# Mutating a nanobody against toxin RelG

The target is toxin RelG: MTYKLSISRKAQKQLAKLPANDYKKVKQTILDLADEPRPAGSKKLKGRNGWRVRQGDYRIIYDIEDDVLVVTVLDAGHRKDIYKK

The starting nanobody, numbered sequentially rather than by an antibody scheme, is: EVQLVESGGGVVQPGRSLRLSCAASGFPIERVLMHWVRQAPGKGLEWIGNIDILGETTYNPSLKSLVTISRDDSTNTLYLQMNSLRAEDTAIYYCARDNVDDIYDDDDLYWGKGTLVTVSS

Computed backbone of the complex, before any changes:
């Protein structure tokens, strides 16, 4: 079952700043969420809505809407920076 | 250095179609949210739409049926296809890149030079 991917303007800016090798890996991790929104190692966040997966030193924060088959990527930043806002 | 150069503007008759190009350099166009914006004579800026890094397009609802945004990653070029042109579509058309230096500033874009489209009978 394939979900439609959406990506926030903030997350796009975060990705644009990554080194090329990190960008490629983080983008692929995001693309893979369309086919499996809860991959091995994914985790539901505590204290806020959403989920996260990791790629290297980066965390991808996203929402899943199973009823309409949509995944929305909200944040894609370094582990220490992703929770500041 | 980042450059955006629009082309394809000119004088066209009402009812015709026109495709505008935006040649980007200094960054891979597929890695940044890209916009088309226009400004009619004596009017404010009007957002036309954008294309995101996933290739998904979003349009101004008033223009949605008249325009199509696409991107060619191999030539680093953004396109705006406009159909059924009318006199009110006369404007300077700009492509613009998101500001990636401040992730919270959605208003400070990097702008192209613009290309003039005049729709005249």
């Amino acid at each position: 079952m394939t979900y439609k991917l959406s990506i926030s303007r903030k997350a796009q800016k975060q990705l644009a700043k990554l080194p090329a090798n990190d960008y490629k890996k983080v983008k692929q991790t995001i693309l893979d969420l369309a086919d499996e929104p809860r991959p091995a190692g994914s985790k539901k966040l505590k204290g806020r809505n959403g989920w996260r997966v990791r790629q290297g030193d980066y965390r991808i924060i996203y929402d899943i809407e199973d009823d309409v088959l949509v995944v929305t990527v909200l944040d894609a930043g370094h582990r220490k920076d992703i929770y500041k806002k | 250095e980042v450059q955006l150069v629009e082309s394809g503007g000119g004088v066209v008759q009402p009812g015709r179609s026109l495709r505008l190009s935006c040649a980007a350099s200094g960054f891979p166009i597929e890695r940044v949210l890209m916009h088309w914006v226009r400004q009619a004579p004596g009017k404010g800026l009007e957002w036309i739409g954008n294309i995101d890094i996933l290739g998904e397009t979003t349009y101004n609802p008033s223009l949605k049926s008249l325009v199509t945004i696409s991107r060619d990653d191999s030539t680093n070029t953004l396109y705006l296809q406009m159909n059924s042109l009318r006199a009110e579509d006369t404007a300077i058309y700009y492509c613009a890149r998101d500001n990636v230096d401040d992730i919270y500033d959605d208003d400070d874009l990097y702008w192209g030079k613009g290309t003039l489209v005049t729709v005249s009978s």

All structures and binding outcomes here are computed predictions, not laboratory measurements.

1. We begin with L33S in CDR1, where the binder's Leu33 rests against target Arg9. The predicted effect is negative, so the starting sequence remains our working design. Serine only grazes target Arg9 and Gln12, and is probably too short to cover the arginine's hydrocarbon stem.

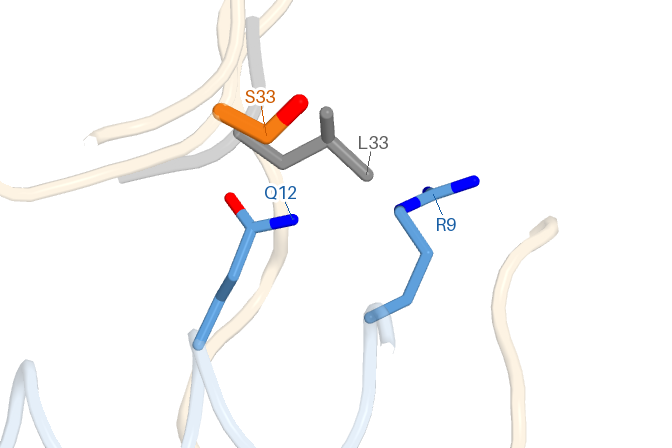
L33S beside target Arg9 and Gln12, with the old side chain gray, the new one orange and target residues blue. These views use one predicted model apiece and draw its polar contacts as dashes; the description keeps to bonds found in a majority of the models.

2. Next door, V32I changes a valine that hardly reaches target Ala16. The predicted effect is positive, and this becomes the working design. Isoleucine settles against Ala16, its extra carbon presumably closing a gap beside the target helix. Binder Val100 also picks up contact with target Lys13 and Lys17.

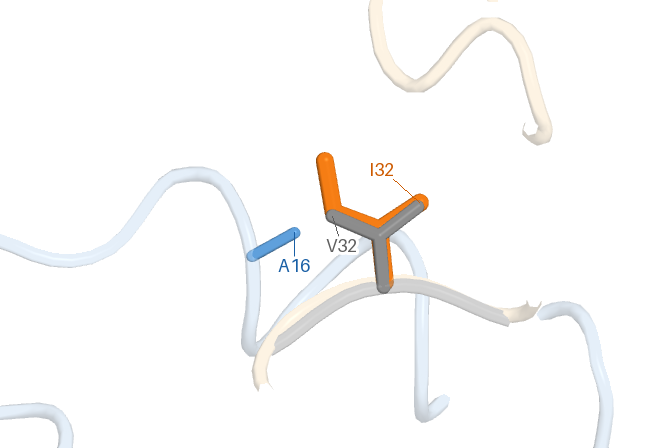
V32I beside target Ala16.

3. I53L takes us to CDR2. Binder Ile53 lies against target Ile7, Gln12 and Leu15, with backbone hydrogen bonds to Gln12 and Lys27. Here the predicted effect is negative. Leucine keeps those contacts and adds packing against Lys27, while binder Ile103 loses target Gln14. The local contacts do not explain the result.

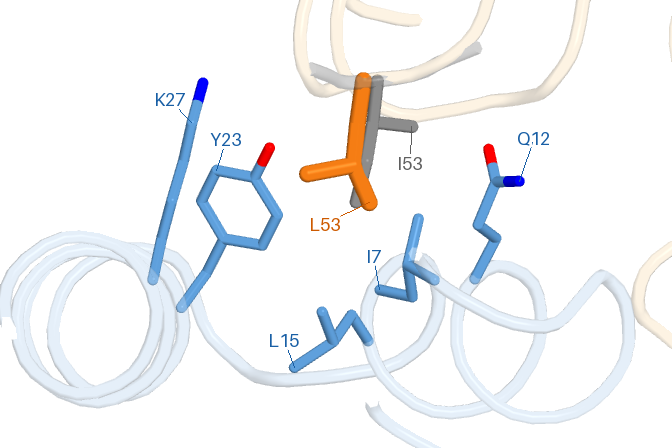
I53L among target Ile7, Gln12, Leu15, Tyr23 and Lys27.

4. In CDR3, N99D replaces an asparagine that just brushes target Lys13. The mutation has a negative predicted effect. Aspartate brushes the same lysine without forming a salt bridge, and the contacts offer no reason for the decline.

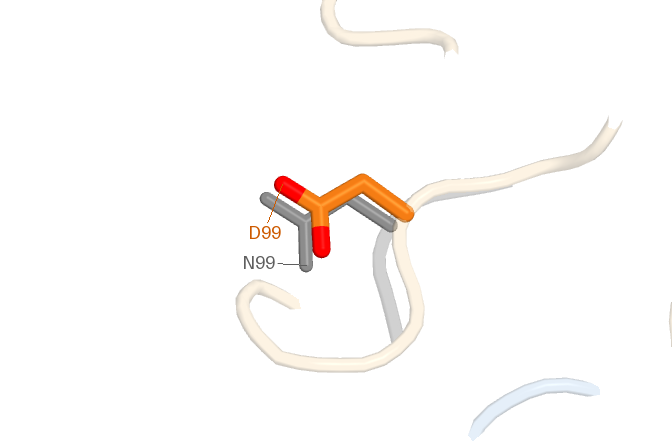
N99D, with no target residue near enough to draw.

5. I53T returns to the isoleucine seated against target Ile7, Gln12 and Leu15. Its predicted effect is strongly negative. Threonine preserves the backbone hydrogen bonds but gives up the packing, which suggests that this largely nonpolar patch needs more hydrocarbon than threonine supplies.

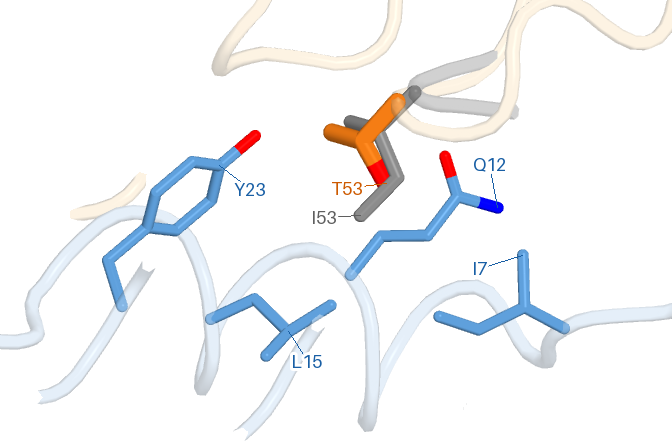
I53T among target Ile7, Gln12, Leu15 and Tyr23.

6. Now take I103R, at a CDR3 residue lying along target Lys10, Lys13 and Gln14. We get a large negative predicted effect, and the nanobody can no longer be placed reliably. A likely cause is repulsion between the new arginine and this lysine-rich helix.

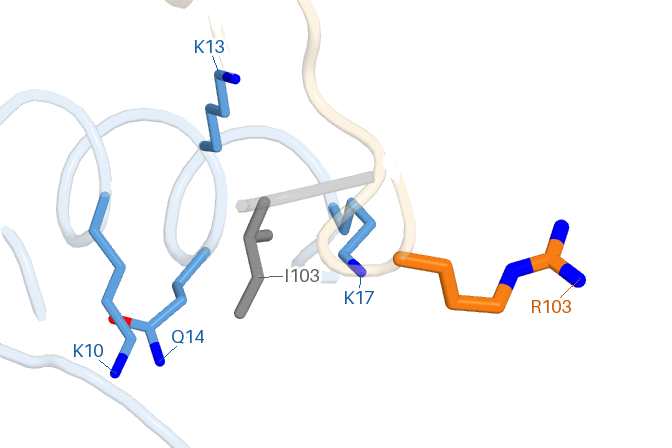
I103R laid onto the earlier design's pose, with target Lys10, Lys13, Gln14 and Lys17.

7. D52T+L54F pairs two CDR2 mutations. Binder Asp52 skims target Ile7 and Gln12, while binder Leu54 leans on Leu5 and Ile7 of the target's strand. Together they have a negative predicted effect. Threonine now packs against Ile7 and Gln12, and phenylalanine extends to target Lys27, Ile30 and Leu31, but binder Ile53 loses its backbone hydrogen bond to Lys27. The ring may displace the loop, although neither mutation is tested alone.

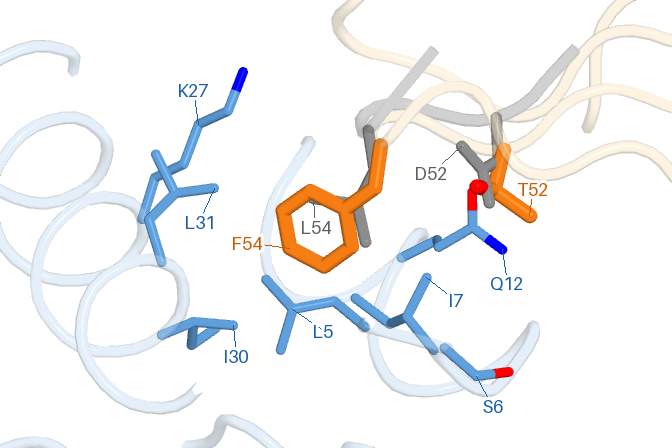
D52T+L54F with target Leu5, Ser6, Ile7, Gln12, Lys27, Ile30 and Leu31.

8. D52K+L54F changes the same aspartate and leucine, facing target Leu5, Ile7 and Gln12. This time the predicted effect is strongly negative. Lysine hydrogen-bonds to the backbone of Ile7, and the ring again reaches target Lys27, Ile30 and Leu31, but position 54 loses Ile7. Binder Ile53 gives up both Leu15 and its bond to Lys27. Despite new polar contacts from CDR1, the added bulk and charge may unseat CDR2.

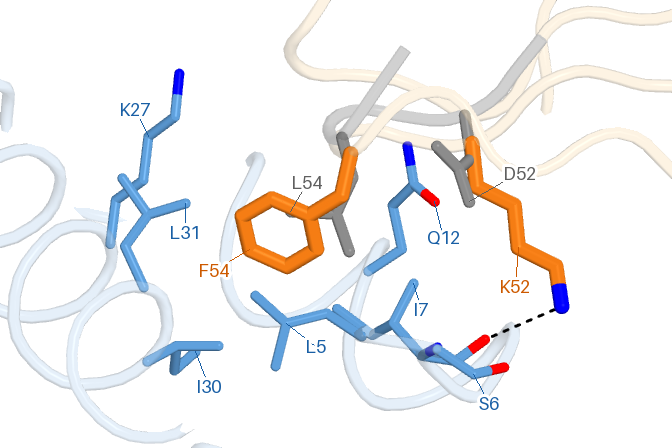
D52K+L54F with target Leu5, Ser6, Ile7, Gln12, Lys27, Ile30 and Leu31.

9. With I53E, glutamate replaces the isoleucine that covers target Ile7, Gln12 and Leu15. The predicted effect is sharply negative, and no dependable binding arrangement emerges. Burying a charge against nonpolar side chains is probably too costly.

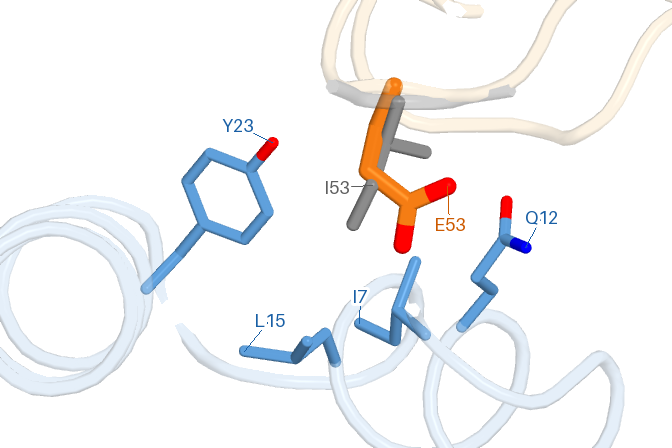
I53E laid onto the earlier design's pose, with target Ile7, Gln12, Leu15 and Tyr23.

10. L33N+V100E alters the leucine on target Arg9 and the valine on target Lys13, Ala16 and Lys17. A strongly negative predicted effect follows, leaving the nanobody's placement uncertain. Both mutations make a nonpolar contact polar, so either or both could be responsible.

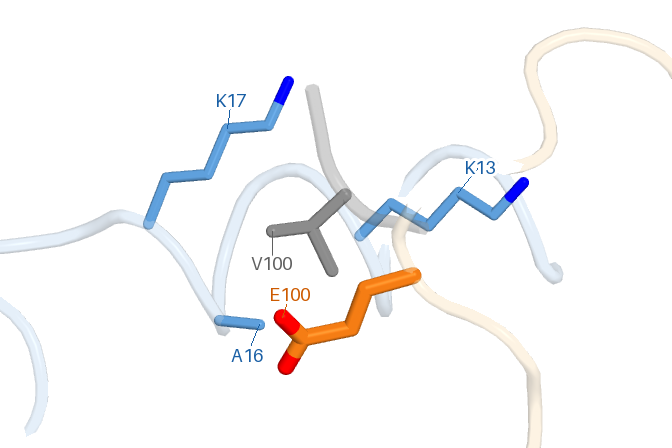
The V100E mutation beside target Lys13, Ala16 and Lys17.

11. R31L replaces a CDR1 arginine that lies against target Tyr23 and hydrogen-bonds to the backbone of target Leu18. The predicted effect comes out negative. Leucine keeps Tyr23 but cannot make that bond, and binder Ile53 slips off target Leu15. The branched side chain may fit less comfortably here, disturbing nearby packing.

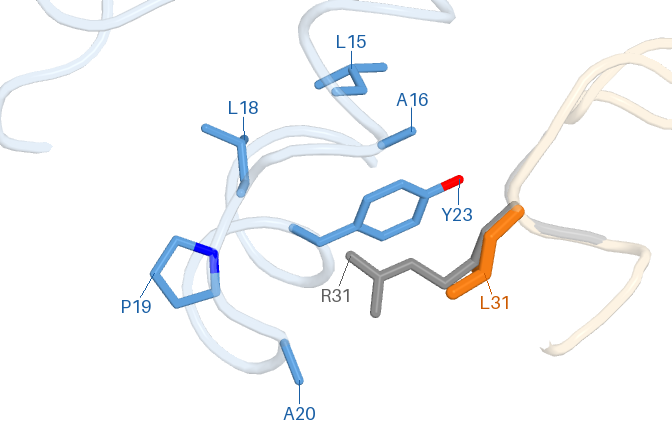
R31L with target Leu15, Ala16, Leu18, Pro19, Ala20 and Tyr23.

12. D98Y changes a CDR3 aspartate that forms a salt bridge with target Arg9 and touches Lys13. For this design the predicted effect is heavily negative, with no trustworthy model of the complex. Tyrosine removes a charge partner for Arg9 and may also crowd the site.

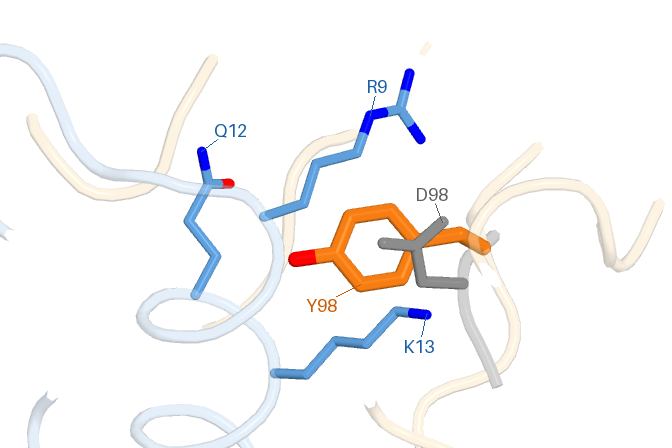
D98Y with target Arg9, Gln12 and Lys13.

13. V100P+I103L+D105N also lies in CDR3. The valine contacts target Lys13, Ala16 and Lys17, the isoleucine contacts Lys10, Lys13 and Gln14, and the aspartate's backbone hydrogen-bonds to Lys13. The predicted effect is positive, and all three mutations enter the working design. Leucine keeps the same partners, proline loses Ala16, and asparagine only grazes Lys13. Meanwhile, binder Asp101 gains a salt bridge to target Lys17, and binder Tyr104 a hydrogen bond to Lys10. The loop may present its polar groups better, but we cannot credit any one mutation.

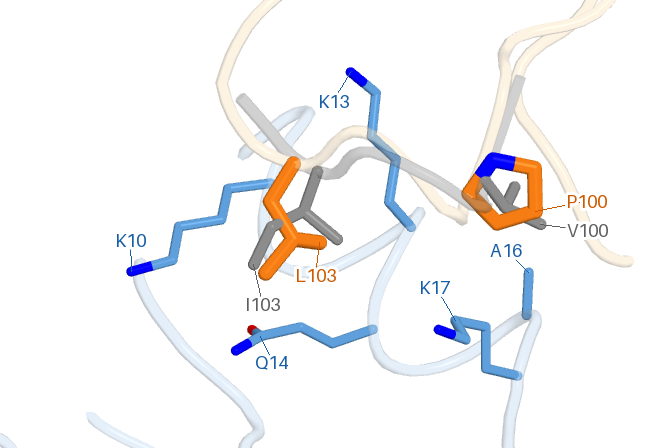
The V100P and I103L mutations with target Lys10, Lys13, Gln14, Ala16 and Lys17.

14. R31M revisits the arginine that meets target Tyr23 and the backbone of Leu18. The predicted effect is roughly neutral, and the working design keeps arginine. Methionine holds Tyr23 without the hydrogen bond, while binder Pro100 gains contact with target Ala16. That bond therefore seems dispensable; a long, unbranched side chain may be what leucine lacks.

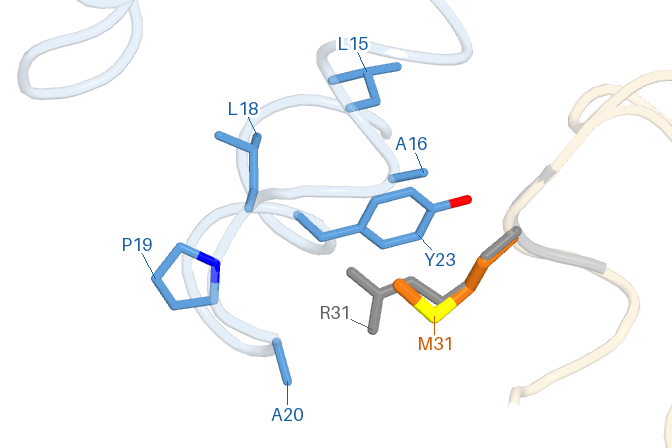
R31M with target Leu15, Ala16, Leu18, Pro19, Ala20 and Tyr23.

15. E56N+P100V changes a CDR2 glutamate that currently has no stable target contact, and reverts the proline resting on target Lys13 and Lys17. The pair has a positive predicted effect and joins the working design. Asparagine hydrogen-bonds to the backbone of target Leu5, and valine recovers Ala16. The backbone of binder Asn105 bonds to Lys13, although binder Asp101 loses its salt bridge. Both the strand bond and the helix packing plausibly help, but their shares are unknown.

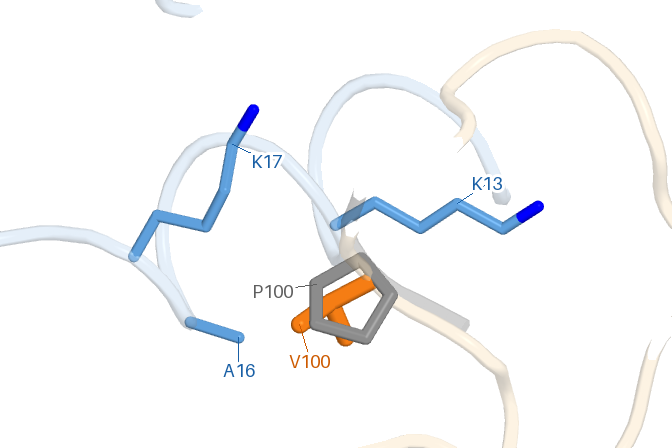
The P100V mutation beside target Lys13, Ala16 and Lys17.

16. I32M+L33Y changes the CDR1 residues that sit on target Ala16 and Arg9, respectively. Their joint predicted effect is strongly negative. Both contacts survive and tyrosine adds target Gln12, but binder Ile53 loses Leu15, binder Asp98 loses its packing against Arg9, and binder Asn105 loses its bond to Lys13. The longer side chains may prop the neighboring loops away from the target.

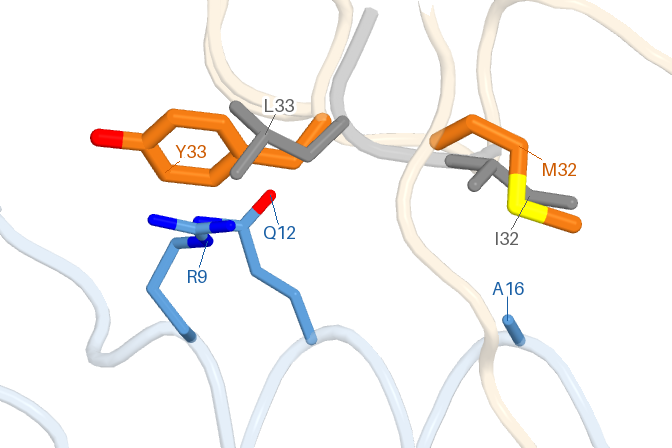
I32M+L33Y with target Arg9, Gln12 and Ala16.

The best overall is design 15, which carries V32I+E56N+I103L+D105N. Its predicted binding is far better than that of the starting nanobody, and its interface is modelled with confidence.

Its sequence is: EVQLVESGGGVVQPGRSLRLSCAASGFPIERILMHWVRQAPGKGLEWIGNIDILGNTTYNPSLKSLVTISRDDSTNTLYLQMNSLRAEDTAIYYCARDNVDDLYNDDDLYWGKGTLVTVSS

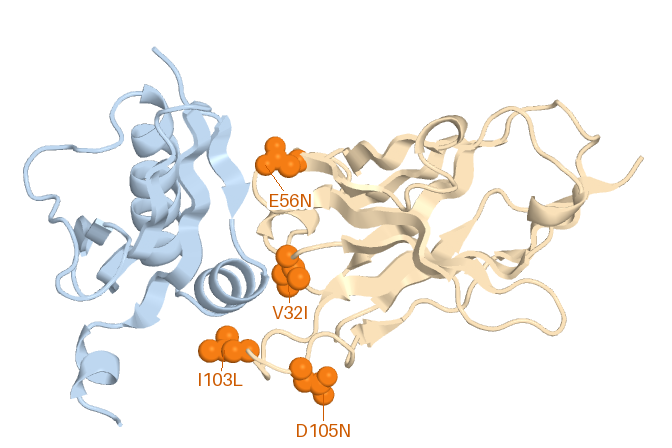
The whole final complex, with the target pale blue, the binder pale orange and side chains that differ from the start as orange spheres.

So what does RelG want from a binder? Along its basic helix, the predictions favor acidic and polar partners alongside aliphatic packing. Binder Asp98 and Asp106 form salt bridges with target Arg9, binder His35 hydrogen-bonds to it, and Asp106 also pairs with target Lys13. Around them, binder Ile32, Leu33, Val100 and leucine or isoleucine at 103 cover target Ala16 and the long basic side chains, while binder Tyr104 engages Lys10.

By the target's strand, the predictions favor isoleucine at binder position 53, where even leucine falls short. The preferred design also has Leu54 against the strand and Asn56 bonding to its backbone. At binder position 31, a long, flexible arginine or methionine suits target Tyr23.

The predictions argue against polar residues at binder position 53, serine at 33, aspartate at 99, arginine at 103 and trading Asp98 for an aromatic ring. They also disfavor the combinations that put rings at 33 or 54, which add local contacts while established ones are lost.